Engineer: The target is bacterial ribonuclease H, with this sequence: MTHIRAIYTDGACEGNPGPGGWGVVIYFTDGSVHELGGHHPATTNNRMELQAAIEALKAWRQLAPGSAIALYTDSEYVLRGITEWIHHWKRRGWKTAAKKPVLNQDLWQELDALNDPLVQWHHVRGHRGDVGNERCDLIARRLSRGQPIALRTLPPPLG

The starting minibinder is: MNPLLELLSRDKADQELIEALRTLPEGEIERYIGEFSRELADDVLQEVMEFASRRELAEIVEIFERRARERSASEQVRYVAEYLSRYYASL

Folding the sequences together gives this model.
Amino acid sequence: MTHIRAIYTDGACEGNPGPGGWGVVIYFTDGSVHELGGHHPATTNNRMELQAAIEALKAWRQLAPGSAIALYTDSEYVLRGITEWIHHWKRRGWKTAAKKPVLNQDLWQELDALNDPLVQWHHVRGHRGDVGNERCDLIARRLSRGQPIALRTLPPPLG
Amino acid sequence: MNPLLELLSRDKADQELIEALRTLPEGEIERYIGEFSRELADDVLQEVMEFASRRELAEIVEIFERRARERSASEQVRYVAEYLSRYYASL
Repeated sequence: MTHIRAIYTDGACEGNPGPGGWGVVIYFTDGSVHELGGHHPATTNNRMELQAAIEALKAWRQLAPGSAIALYTDSEYVLRGITEWIHHWKRRGWKTAAKKPVLNQDLWQELDALNDPLVQWHHVRGHRGDVGNERCDLIARRLSRGQPIALRTLPPPLG
Repeated sequence: MNPLLELLSRDKADQELIEALRTLPEGEIERYIGEFSRELADDVLQEVMEFASRRELAEIVEIFERRARERSASEQVRYVAEYLSRYYASL
């Protein structure tokens, strides 16, 4: 039986704010790979990191619902937000401790709705030779610059 | 409100935070952070990650890394330094 082995996510932004891109790489236990990516003409790095995580969870729910997965990000912002800070934000009416409106509430609320106890969030250090993280970084950076990149996809299902 | 959180709550550029952090006498930042709970340290991390420009973040990271290398540095100072450094490296 083929299962998801790991999901990697990354976001990138030129100028910050500026043009951005996001990438997702899904590795399966049989060695197959499924990749996603997107471009946004005017965004921030943190929004692209959030978008990558959102798209990863959407793909997970389509490809392997009900299975536990390891999801990797190099973004401390995404990791701490989804695993810890979001609980405080909900109690505080989406304000920081300094009483400023939390940024990116639209994406945080979407990510929270997609999250699940079966998702295991992991940090990966960027630029340290991790093949999945490096591939995601390449996808996100190429797309942030409006440059083409060929994405690996699963064969379409029969029938 | 903790004096660092008061600075962060003002409608100001992150330059005011950097100026305050740089101008505090050695030991003053430790005094403020020495009264930090883990929750307050997390609040500081969040405010910096949310609102600092890349250049301002680089300056804040340098300040906390320097303070974290002091033998007297508190656990909370080291914690803030570590996670801001990780965040900065990922940008």

Analyst: All structures and outcomes here come from computation, not from experiment.

Engineer: The first trial is Y83G, in the binder's helix 6. Would you keep it or drop it?

Analyst: Keep it; predicted binding improves greatly, making this the running best. Y83 lies against target E76 and R80 and hydrogen-bonds to R80, whereas glycine hardly reaches either. Binder L45 now meets target R80, and binder M49 meets target E76. The bulky ring may have been keeping helix 4 from settling against the target.

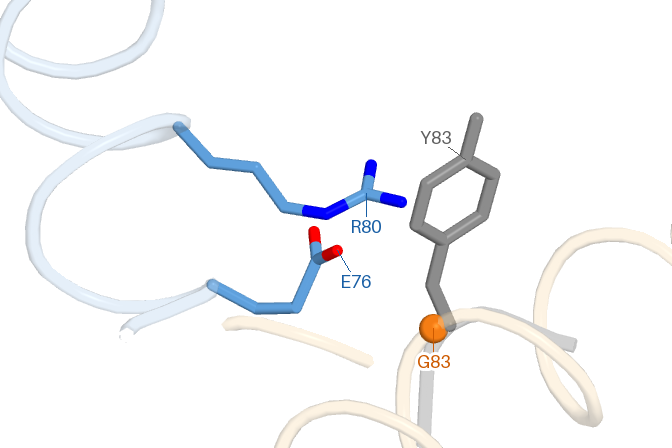
Y83G beside target E76 and R80, with the old side chain gray, the new residue orange and target residues blue. These views use one predicted model apiece and draw its polar contacts as dashes; the text counts only contacts that most of the models share.

Engineer: Is S9A+Q46P a favourable change?

Analyst: No, it is predicted to be unfavourable. In helix 1, A9 picks up contact with target K100. In helix 4, Q46 rests against target W85 and W89 and hydrogen-bonds to W89; proline retains only W85, and the binder shifts. Proline could distort the helix, though this pair alone cannot assign the blame.

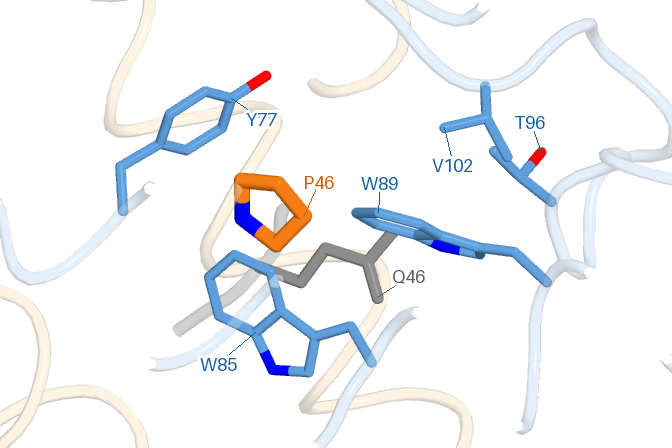
Q46P with target Y77, W85, W89, T96 and V102.

Engineer: Classify S9A alone: affinity-enhancing, affinity-reducing or neutral?

Analyst: Neutral in the predictions, so it is not carried forward. Serine grazes target A98, and alanine only grazes A98 and K100. That points to Q46P as the likely cause of the previous loss.

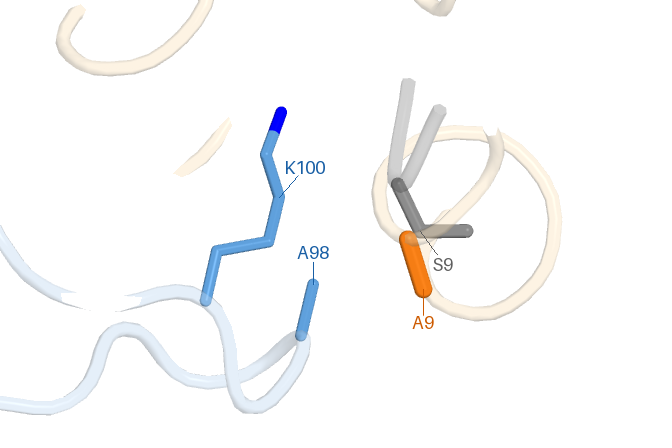
S9A with target A98 and K100.

Engineer: Would you keep or drop E50L, in helix 4?

Analyst: Drop it; modelled binding suffers. E50 lies against target L103 and hydrogen-bonds to its backbone. Leucine contacts target Y77 instead, and its side chain cannot hydrogen-bond. The nonpolar contact apparently does not repay what is lost.

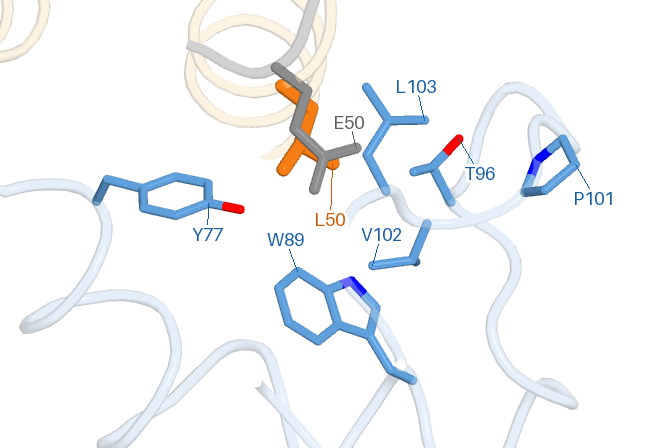
E50L with target Y77, W89 and L103 among the surrounding residues.

Engineer: Does R10Y+E82D favour binding?

Analyst: No, the prediction is unfavourable. Binder R10, in a loop, brushes target K100, and binder E82, in helix 6, brushes target R125. Neither replacement holds a lasting contact. Such faint interactions do not readily explain the decline.

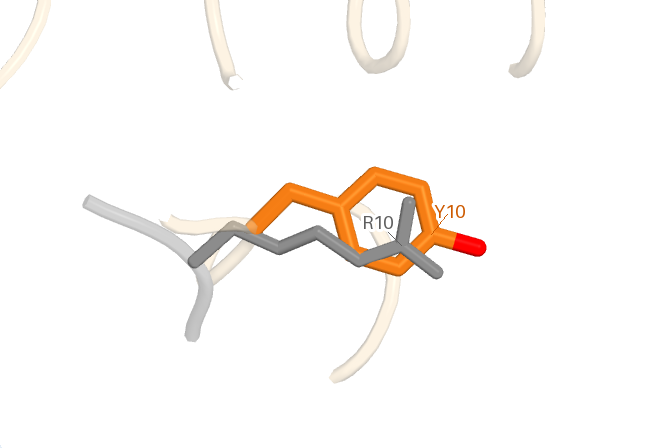
R10Y, with no target residue near enough to draw.

Engineer: How would you classify L45D, in helix 4?

Analyst: Strongly affinity-reducing, by prediction. L45 sits against target R80 and W85, while the aspartate variant has no reliable placement on the target, so its contacts are unknown. Burying a charge beside the tryptophan ring is probably costly, even with an arginine nearby.

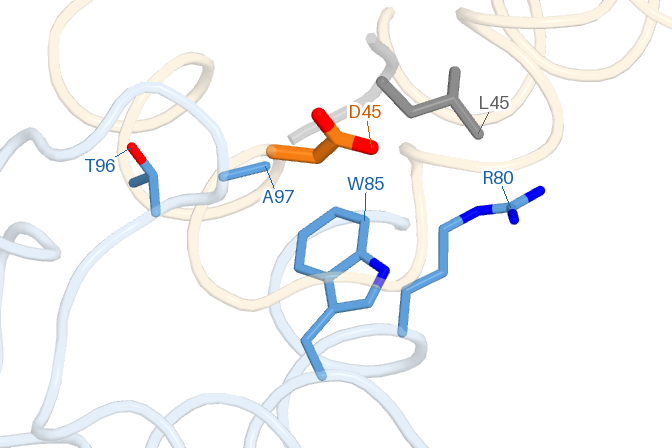
L45D laid onto the earlier design's pose, with target R80, W85, T96 and A97.

Engineer: Keep or drop E47V+Y87H?

Analyst: Keep it; computed binding improves greatly, and both edits join Y83G in the running best. In helix 4, V47 gives up glutamate's salt bridge to target K100. In helix 6, Y87 hydrogen-bonds to target N46 and leans on N46 and Y77, while histidine only skims target N46 and E76.

Elsewhere, binder Q46 loses its hydrogen bond to target W89, but binder D42 and D43 gain hydrogen bonds to target W85 and the A97 backbone, respectively. Helix 4 may be seated better overall, though neither edit can be credited separately.

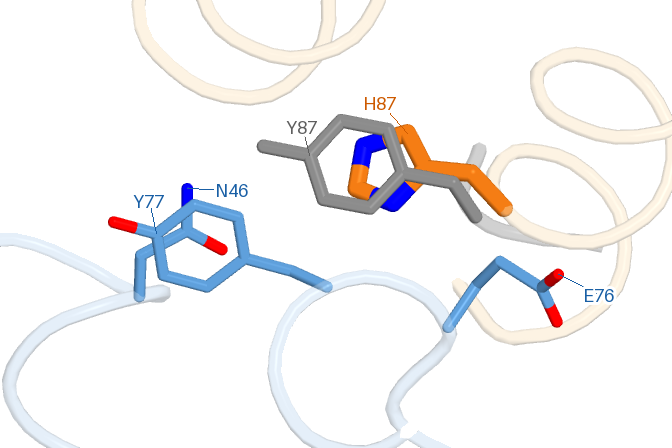
Y87H with target N46, E76 and Y77.

Engineer: Is E39N+E50N, both in helix 4, favourable?

Analyst: No, it is predicted to be highly unfavourable, with no dependable bound arrangement. In the running best, E39 forms a salt bridge with target R92. E50 hydrogen-bonds to target N46 and N104, bonds through its backbone to target N16, and touches target L103. Shorter, uncharged asparagines may fail to sustain these links, but either edit could be responsible.

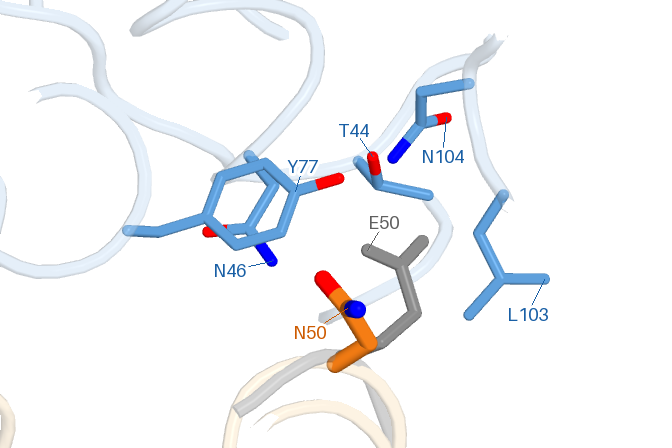
E50N laid onto the earlier design's pose, with target T44, N46, Y77, L103 and N104.

Engineer: Which class does Q46F fall into?

Analyst: Affinity-reducing, and the predicted loss is large. Glutamine contacts target W85 and W89; phenylalanine adds target Y77, V102 and L103. Meanwhile, binder E50 loses its backbone hydrogen bond to target N16 and gains a bond to target Y77. The ring touches more surface, but may wedge its neighbours out of position.

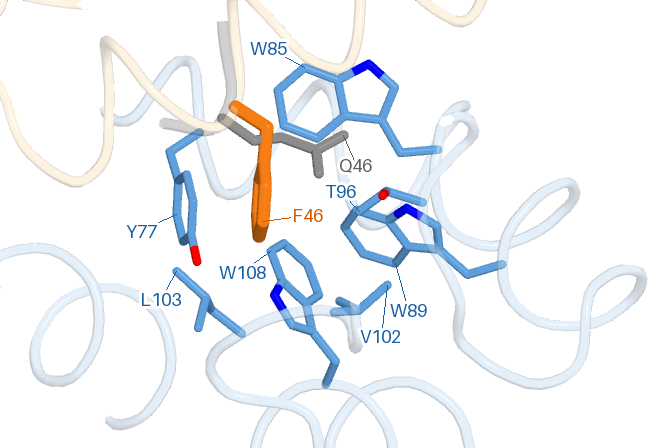
Q46F with target residues including Y77, W85, W89, V102 and L103.

Engineer: Would you keep Q46Y?

Analyst: Drop it; expected binding suffers. Tyrosine keeps both tryptophan contacts, adds target Y77, T96 and V102, and hydrogen-bonds to the target's L103 backbone. Binder E50 again loses target N16, and binder L91 loses its backbone bond to target H127. The hydroxyl may soften the penalty relative to phenylalanine, but both rings seem too bulky here.

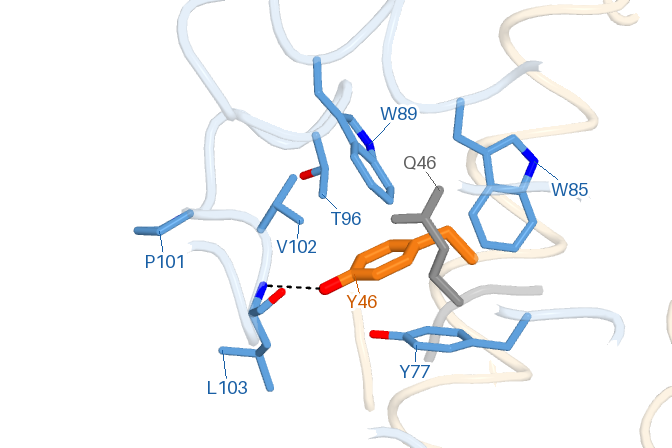
Q46Y with target residues including Y77, W85, W89, T96 and L103.

Engineer: Is D42A, in helix 4, a favourable edit?

Analyst: Yes, it is predicted to be favourable, and it enters the running best. D42 hydrogen-bonds to target W85 but sits near the negative charge of target E84. Alanine still rests on W85, without that repulsion. Binder Y79 switches a hydrogen bond from target R80 to E84, and binder E39 leaves target R92 for H88. Relieving the charge conflict plausibly outweighs the bonds lost.

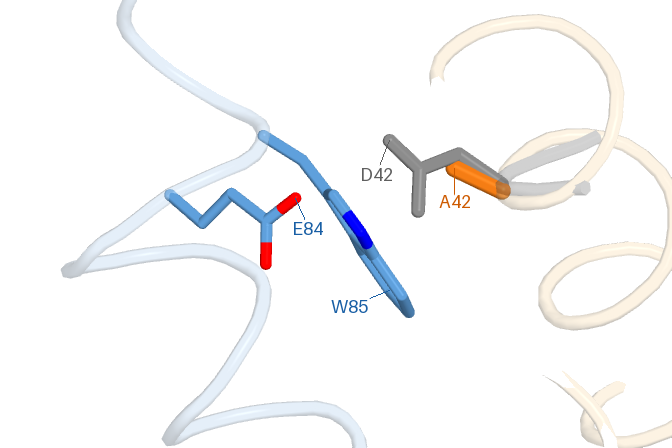
D42A with target E84 and W85.

Engineer: Classify E39D+A42L.

Analyst: Sharply affinity-reducing in the model. D39 trades contact with target H88 for a salt bridge to target R92, and L42 touches target W85 as alanine does. However, binder R38 loses its salt bridge to target E84, and binder Y79 loses its hold on E84 too. The larger leucine may push that patch apart, although the shorter acid could also contribute.

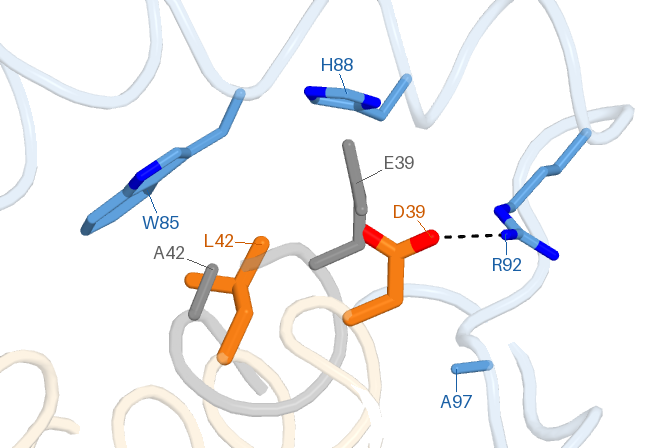
E39D+A42L with target W85, H88, R92 and A97.

Engineer: Keep or drop E39Q+L91Y?

Analyst: Either way; predicted binding hardly shifts, and the running best stands. Q39 lies against target H88 just as glutamate does, suggesting the charge is dispensable. At the binder's tail, L91 has a backbone hydrogen bond to target H127, which tyrosine merely brushes.

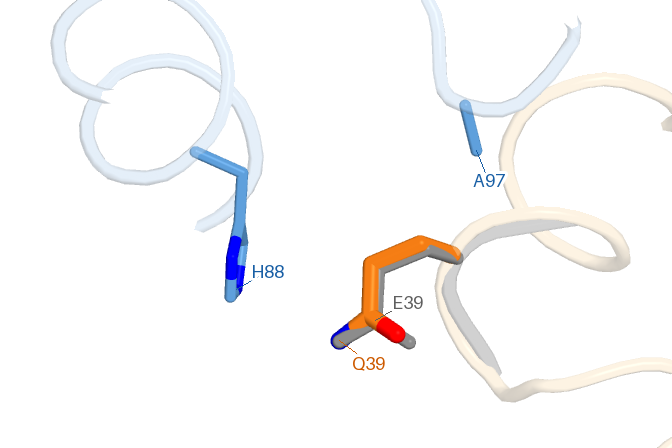
E39Q with target H88 and A97.

Engineer: Would L8Y+Y79H be favourable?

Analyst: No, it is computed to be very unfavourable. In helix 1, L8 scarcely reaches target A98 and K100, while tyrosine settles on A98 and makes a backbone hydrogen bond to K100. In helix 6, histidine replaces Y79's hydrogen bonds to target E84 and W85 with a bond to target R80. Binder D14 also loses its salt bridge to target K100. Losing the Y79 bonds is a plausible cause, but the edits are not separated.

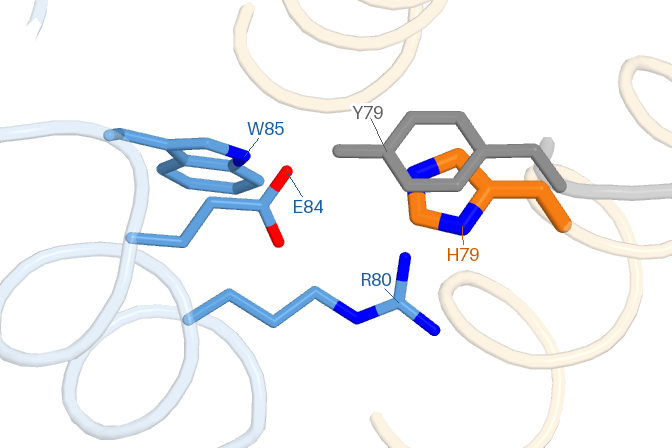
Y79H with target R80, E84 and W85.

Engineer: Is L8Q enhancing, reducing or neutral?

Analyst: It reduces predicted affinity. Leucine's light touch on target A98 and K100 disappears, and binder M49 comes off target W85, although binder D11 gains a salt bridge to K100. Position 8's own contacts explain little; perhaps leucine helps position helix 1.

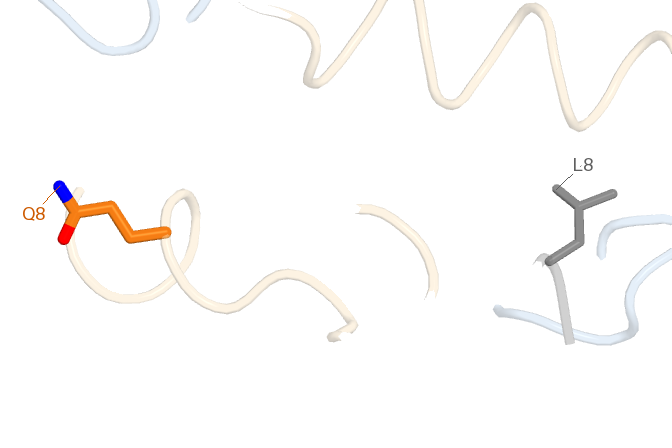
L8Q, with the old binder laid onto the new pose and no target residue near enough to draw.

Engineer: Would you keep L91I or drop it?

Analyst: Either way; modelled binding is about the same, so leucine stays. The backbone hydrogen bond to target H127 fades to a glancing contact, as it does with tyrosine. That bond appears to matter little.

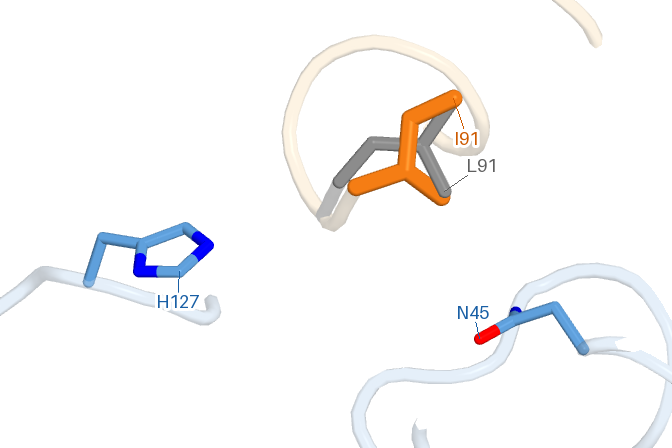
L91I with target N45 and H127.

Engineer: Is L40F+Y79S favourable for binding?

Analyst: No, the predicted effect is unfavourable. In helix 4, L40 nestles against target A97 and A98, whereas phenylalanine finds no stable contact. S79 hydrogen-bonds to target R80 instead of E84 and W85. Both replacements of Y79 thus lose the same partners, suggesting tyrosine's reach matters, though each comes with another edit.

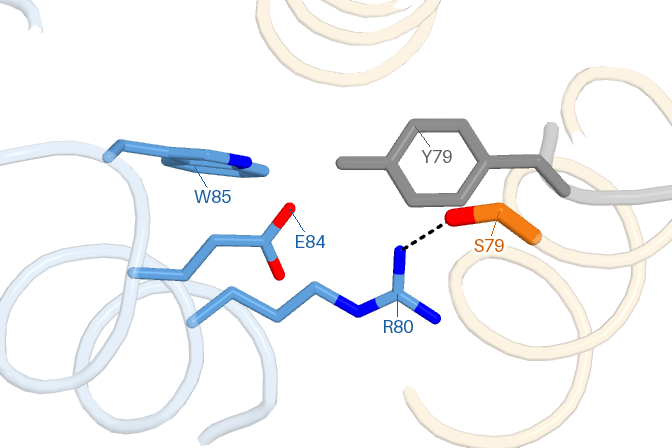
Y79S with target R80, E84 and W85.

Engineer: How do you classify L45W?

Analyst: Affinity-reducing, according to the prediction. Leucine now contacts only target W85, and tryptophan extends to target E76 and R80. In exchange, binder Q46, M49 and Y79 lose their packing against target W89, E76 and E84, respectively. The large ring seems to crowd its neighbours. Together with L45D, this suggests a need for a medium-sized nonpolar side chain.

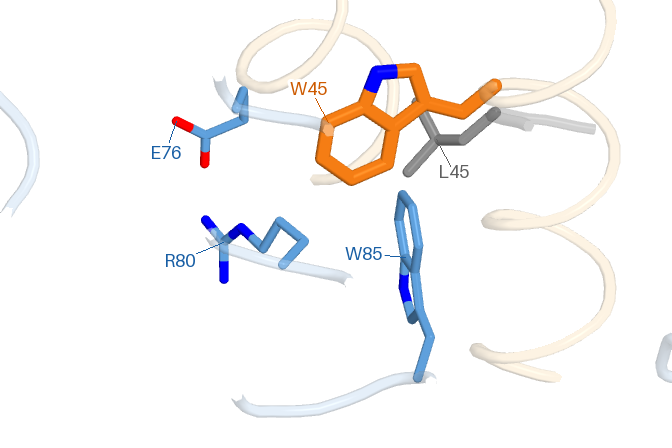
L45W with target E76, R80 and W85.

Engineer: Which design is best overall?

Analyst: The one carrying D42A+E47V+Y83G+Y87H. Its predicted binding is far better than the starting design's, and its interface is modelled with confidence. Its sequence is: MNPLLELLSRDKADQELIEALRTLPEGEIERYIGEFSRELAADVLQVVMEFASRRELAEIVEIFERRARERSASEQVRYVAEGLSRHYASL

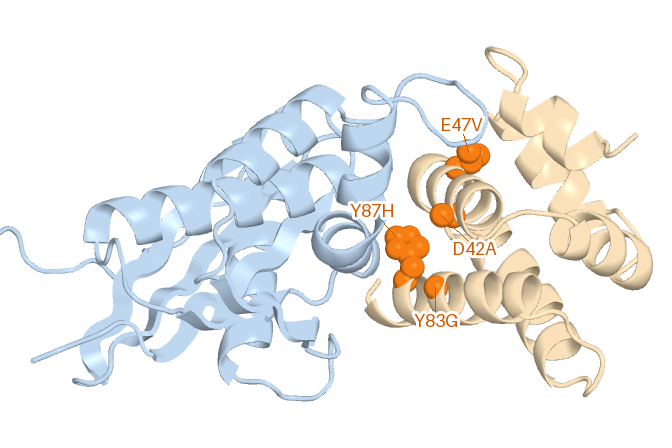
The whole final complex, with the target pale blue, the binder pale orange and side chains that differ from the start as orange spheres.

Engineer: What does this target want from a binder?

Analyst: The predictions favour binder helix 4 lying along target Y77, W85 and W89, with a small, uncharged A42, a nonpolar L45 and M49, and a slender, polar Q46. They favour glutamate at binder position 50, reaching target N46, L103 and N104. Target E84 is best met by binder R38's positive charge and Y79's hydroxyl, and target A97 and A98 by binder L40, though no single edit isolates these roles or that of M49.

In helix 6, glycine is preferred to tyrosine at 83, while H87 is supported only together with V47 in helix 4. Binder positions 9 and 91 look tolerant. The predictions argue against an acid at 42 or 45, aromatic rings at 45 or 46, leucine at 50 and probably proline at 46. Against this surface, a side chain that lets its neighbours settle tends to fare better than one that simply touches more of the target.